The target was a bacterial TIGR04076 family protein.

Target sequence: MPYKIEIEIFEGKGGELRKDNGRIIYPRNFEALGICAWMYRGDGEKSYQVGQKFLYPDDTGKICPWLLSSMDPVIQVLRFGGTLGWQYKGTPYEKIINKNGVTTEYVRCIDPASGIVVKVIRTEE

Starting minibinder: QTMVEFYKQNFDYFVAMGKLLQVKSLYNHFLDFLKDFGDQLTKKERKQAKKLLKKFEKYIKSQ

Every structure and every effect on binding described here was computed, not measured.

As long as T2D + S25L was included, the binder was predicted to underperform the starting design. Its T2 had only grazed the target, but S25 had hydrogen-bonded to the backbone of target T60 and I63. Leucine has no hydroxyl to do that, a plausible cause, although the candidate gave no reliable pose to inspect.

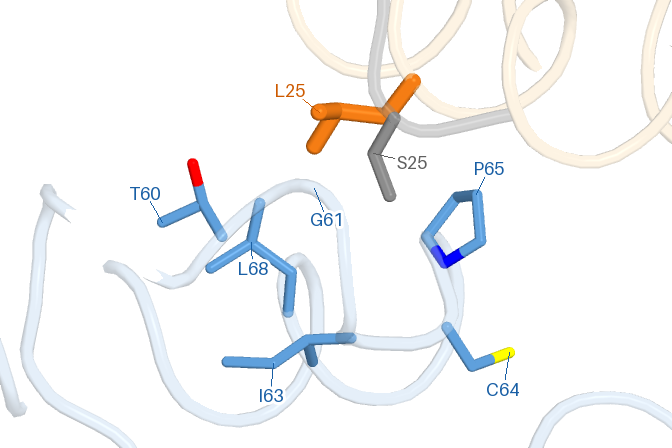
S25L near target T60, I63 and P65, with the old side chain gray, the new one orange and target residues blue. Here and below, any dashes link polar atoms that lie close in one sampled model; a bond that most other predictions lack is treated as absent in the text.

Here's what N10S + L26P did to the starting binder: it lowered predicted affinity. Binder N10 had hydrogen-bonded to target W66, and L26 had rested against target W38 and P65. No convincing pose emerged, but serine may have fallen short of the tryptophan, and proline probably disturbed the binder's second helix.

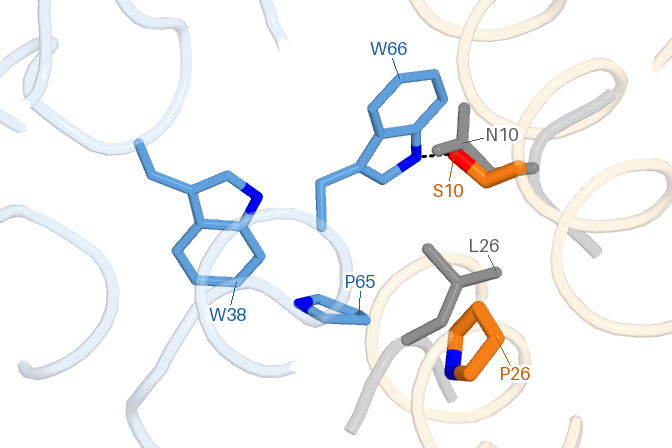
N10S + L26P beside target W38, P65 and W66.

So, the S25D + F33A candidate versus the incumbent, still the starting design: the candidate was predicted to bind far more weakly, with its placement uncertain. Aspartate would be a poor partner for backbone carbonyls near binder S25, while alanine removed the ring that had lain against target Y26. Either could have been responsible.

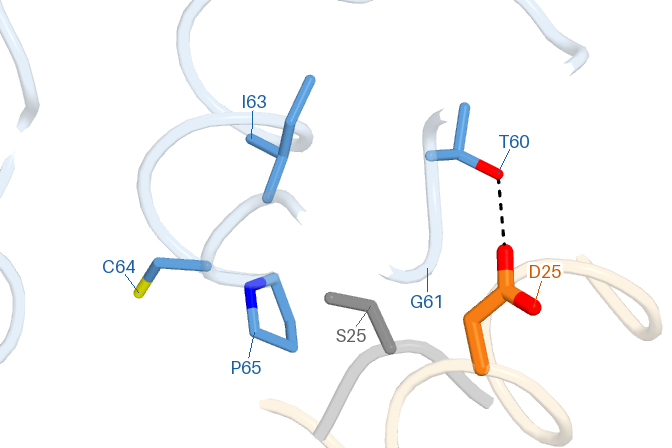
S25D alongside target T60, G61 and I63.

The M3K + Q22Y form gripped the target less tightly in the prediction and found no clear pose. Binder M3 had touched target Y26 and F30, while Q22 had lain against target P65 and L68 and hydrogen-bonded to S69 and D72. A rigid tyrosine would probably struggle to reproduce both of those hydrogen bonds.

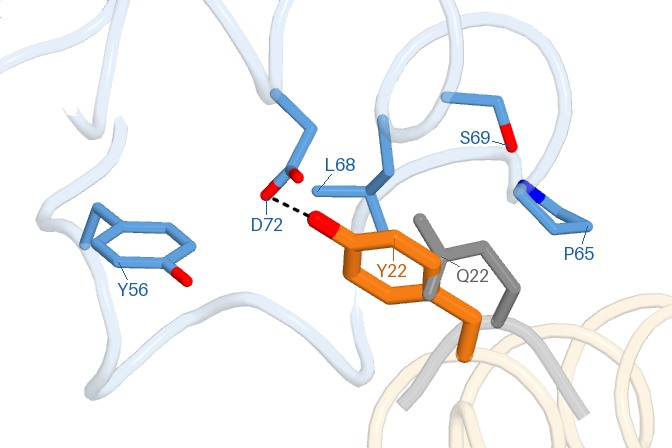
Q22Y among target P65, L68, S69 and D72.

Predicted affinity after M3L + N28D was reduced. Leucine kept binder position 3 hydrophobic, and binder N28 had merely brushed target G61. With no dependable new pose, the contacts did not explain this loss.

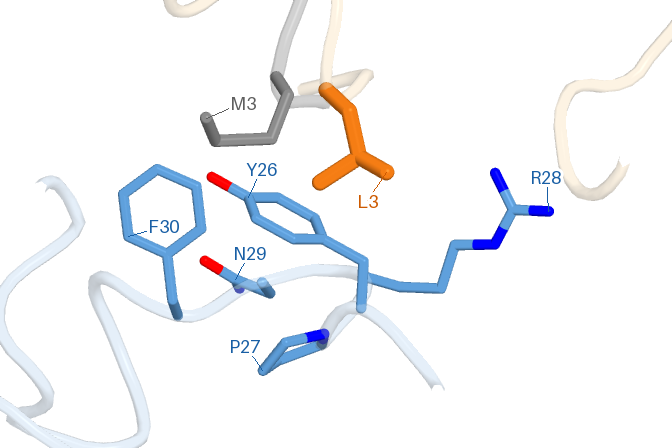
M3L near target Y26, R28 and F30.

I'd call Q22R + D36Y a heavy loser for predicted binding. It replaced both the glutamine bonded to target S69 and D72 and the aspartate bonded to the backbone of target G42. The larger side chains may not have fitted these polar sites, though the modelled complex was too uncertain to tell.

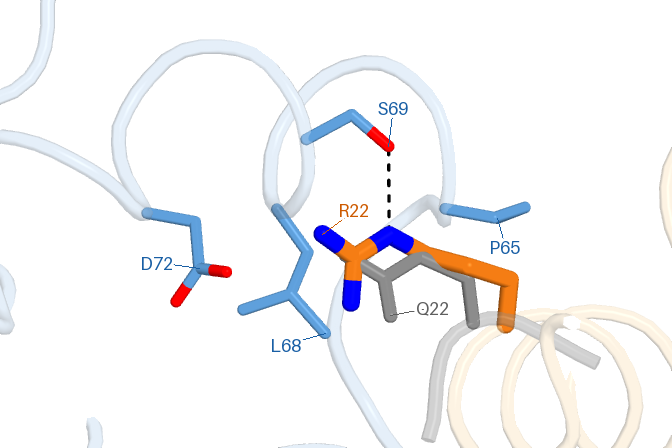
Q22R with target L68, S69 and D72.

As long as it carried F14V + E45D, the binder was expected to fall far behind the incumbent. F14, on its first helix, had covered target P65 and W66; E45, on its third, had formed a salt bridge with target R28. Both replacements shortened the side chain, so I suspected lost reach, without a firm pose to confirm it.

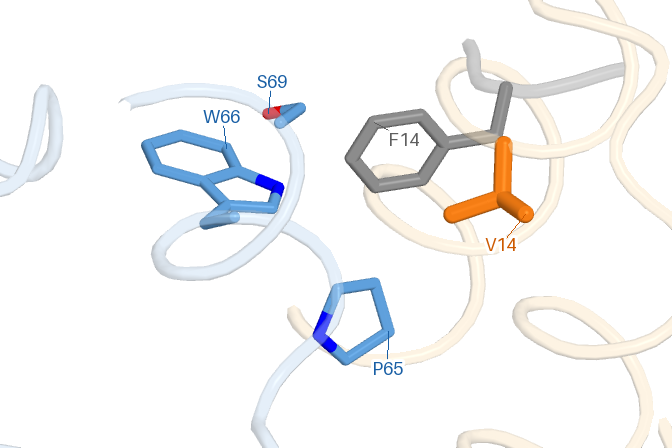
F14V beside target P65, W66 and S69.

Here's what H29N + Q40F did: it sharply lowered computed affinity and left the binder's placement unresolved. Binder H29 had contacted target W38 and I63, and Q40 had hydrogen-bonded to the backbone of target I24 and Y26. Giving up a ring at one site and a bonding amide at the other could both have been costly.

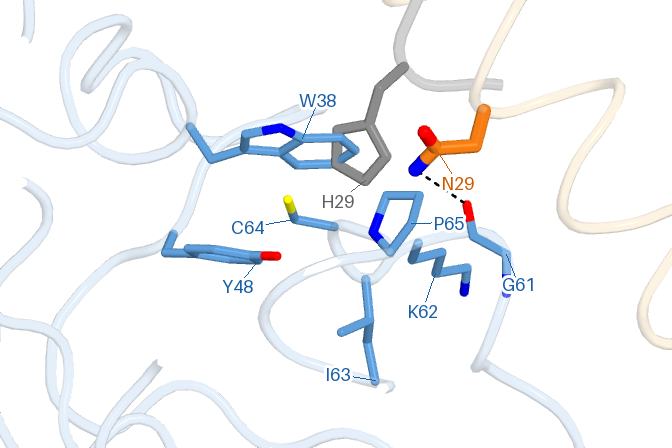
H29N near target W38, I63 and P65.

So, T2Y + Q22V versus the incumbent: the candidate was predicted to bind more weakly, and it could not be placed with any certainty. Binder T2 had offered little contact to lose, though tyrosine added bulk there. Valine, short and nonpolar, could not supply the hydrogen bonds that binder Q22 had made to target S69 and D72, which may have contributed.

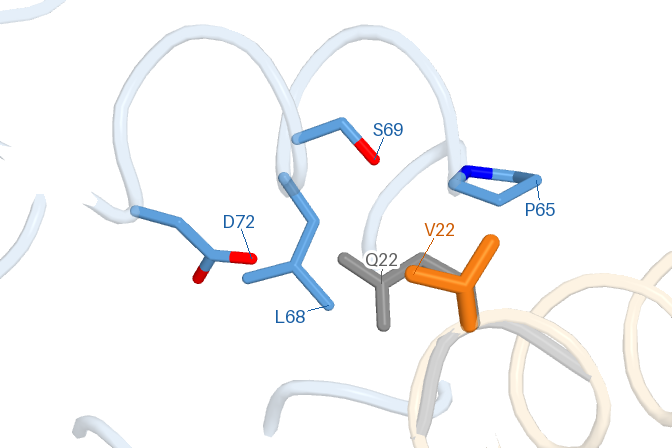
Q22V, overlaid on the earlier design's pose, among target P65, L68, S69 and D72.

The N10Q + D32N form gripped the target more tightly in the prediction, and both replacements were carried forward. Binder Q10, one methylene longer than asparagine, kept the hydrogen bond to target W66 and also reached W38. Binder N32 met target G42, whereas D32 had lacked a stable partner. Elsewhere, target W38 gained binder M3 but lost L26 and H29, the histidine now touching target M39. Extra reach and removal of a charge were both plausible contributors.

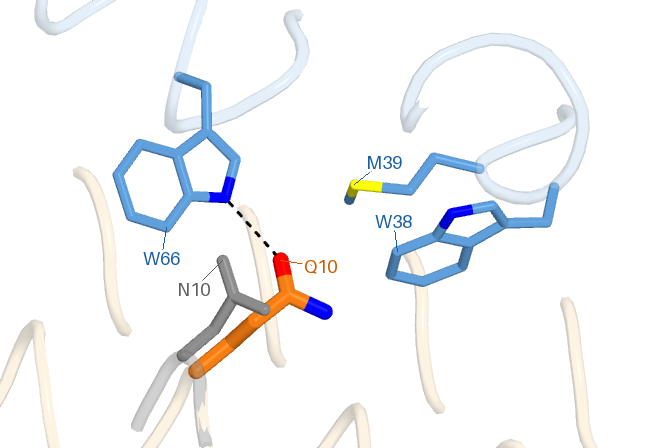
N10Q beside target W38, M39 and W66.

Computed affinity after S25T + N32A was greatly reduced relative to the new incumbent, and no trustworthy pose remained. Binder S25 had been sitting against target P65 while hydrogen-bonding to the I63 backbone. Threonine kept the hydroxyl, but its extra methyl may have crowded that close approach. Alanine also trimmed away the amide that had met target G42, so the blame could not be assigned.

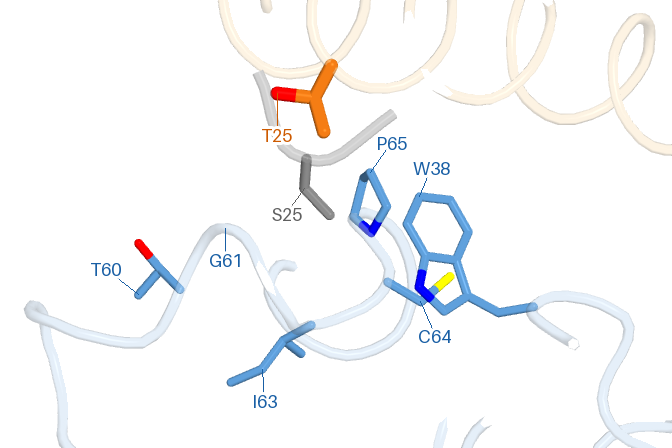
S25T near target T60, I63 and P65.

I'd call M3E + H29F a winner for predicted binding, and it became the incumbent. Binder H29 had been touching only target M39, whereas F29 spread across target W38, K62, I63, C64 and P65. A larger, less polar ring seemed well suited to that mostly hydrophobic patch. Meanwhile, binder E3 gave up methionine's contacts with target F30 and W38, kept Y26 and formed a salt bridge with R28. The gain, which could have come from either replacement, survived binder F6 losing target F30 and binder Q40 losing its packing and hydrogen bond with target Y26.

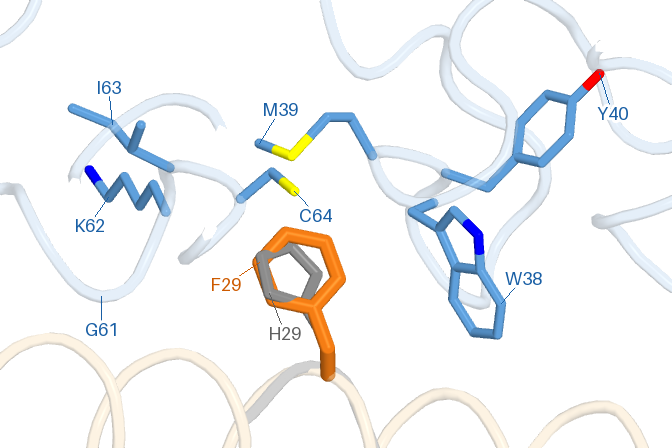
H29F among target W38, M39, K62, I63 and C64.

As long as E3R + F29R was included, the binder was predicted to trail the incumbent by a wide margin. Binder R3 held on to neither target Y26 nor R28, understandably, since the replacement put a positive charge where a negative one had paired with arginine. Binder R29 retained only target C64 out of the broad surface that phenylalanine had covered. Both sites appeared poorly suited to a long cation.

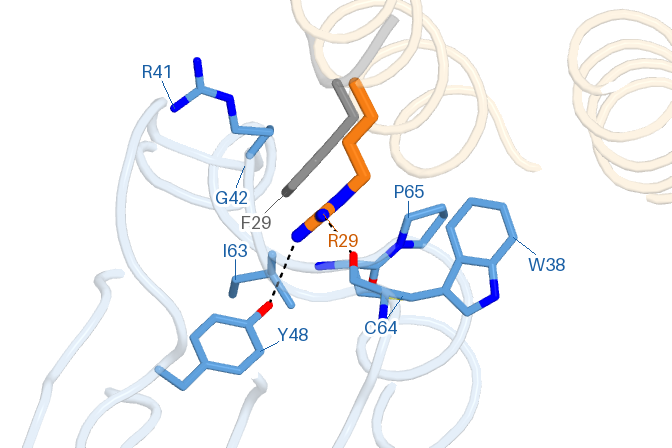
F29R near target W38, R41, C64 and P65.

Here's what L26V + K54R did: it raised predicted affinity, and both replacements were kept. Binder L26 had by then been touching only target P65, while V26 met both P65 and W38. Binder Q10 also regained target W38, binder L21 reached target P57, and binder N28 settled against target G61. My reading was that the smaller side chain let the second helix seat more closely. Binder position 54, on the third helix, had no lasting target contact as lysine or arginine, though an indirect contribution could not be excluded.

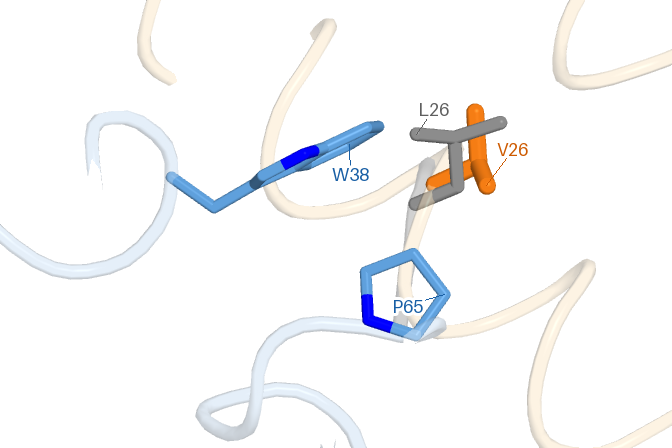
L26V beside target W38 and P65.

So, F6P + Q22M versus the incumbent: the candidate was expected to bind much more weakly, and its pose was unreliable. Proline removed the ring that binder F6 had laid on target W38 and probably strained the first helix. Methionine roughly matched the length of binder Q22 but lacked the amide that had bonded to target S69 and D72. As with the other replacements of that glutamine, the companion change kept me from isolating its cost.

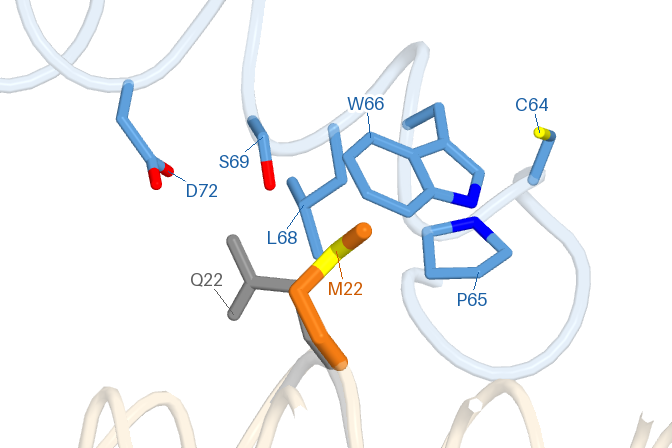
Q22M, overlaid on the earlier design's pose, with target P65, L68, S69 and D72.

The Q10F + Y13N form gripped the target far less tightly in the prediction. Binder F10 still lay against target W38 and W66, but glutamine's hydrogen bond to W66 was gone. Binder Y13 had also rested on W66, and the shorter N13 found no stable partner. Binder Q22 lost its hydrogen bond to target D72 as well. Apparently a new ring at position 10 could not make up for those losses.

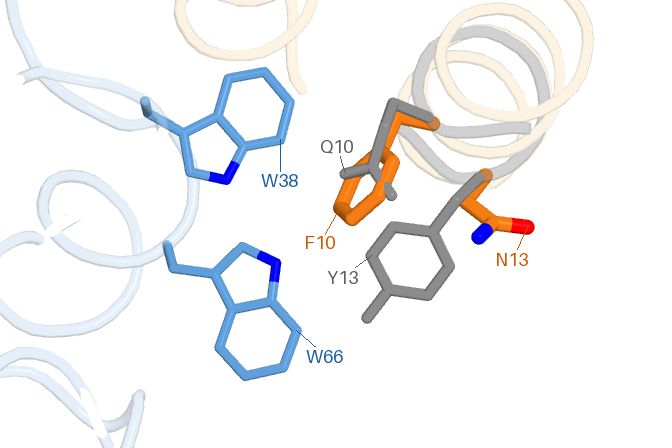
Q10F + Y13N beside target W38 and W66.

The best design overall carried M3E + N10Q + L26V + H29F + D32N + K54R. It was predicted to bind far better than the starting design, with a confidently modelled interface.

Final minibinder: QTEVEFYKQQFDYFVAMGKLLQVKSVYNFFLNFLKDFGDQLTKKERKQAKKLLRKFEKYIKSQ

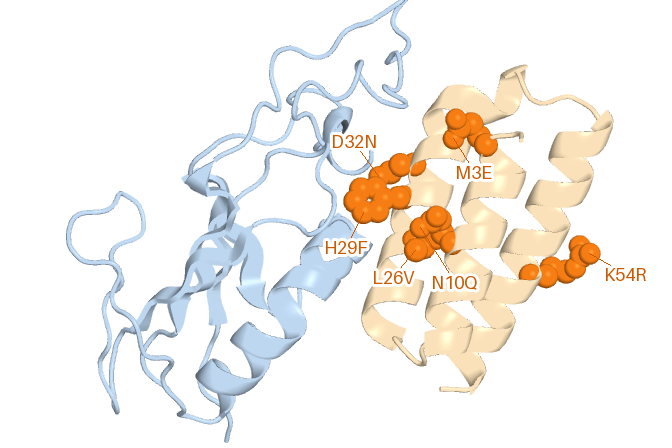
The whole final complex, with the target pale blue, the binder pale orange and side chains that differ from the start as orange spheres.

The predictions favored a binder that covered target W38, P65 and W66 with its first two helices. On the first, aromatic F6 and Y7 met target W38, Y13 and F14 met W66, and Q10 spanned both tryptophans while keeping a hydrogen bond. On the second, a compact valine at 26 and a phenylalanine at 29 fitted against target W38 and P65.

Around that core, they favored specific polar side chains: glutamine at binder 22 for target S69 and D72, a small serine at 25 for the target I63 backbone, and neutral asparagines at 28 and 32. At the rim, acidic binder E3, D36 and D39 paired with target R28, R41 and R23, respectively.

They disfavored candidates with proline in the contacting helices, positive charge at binder 3 or 29, anything larger than serine at 25, loss of the amide at 10 or 22, or small residues in place of the interface rings. Because replacements always came in pairs, each of these single-position preferences remained an inference.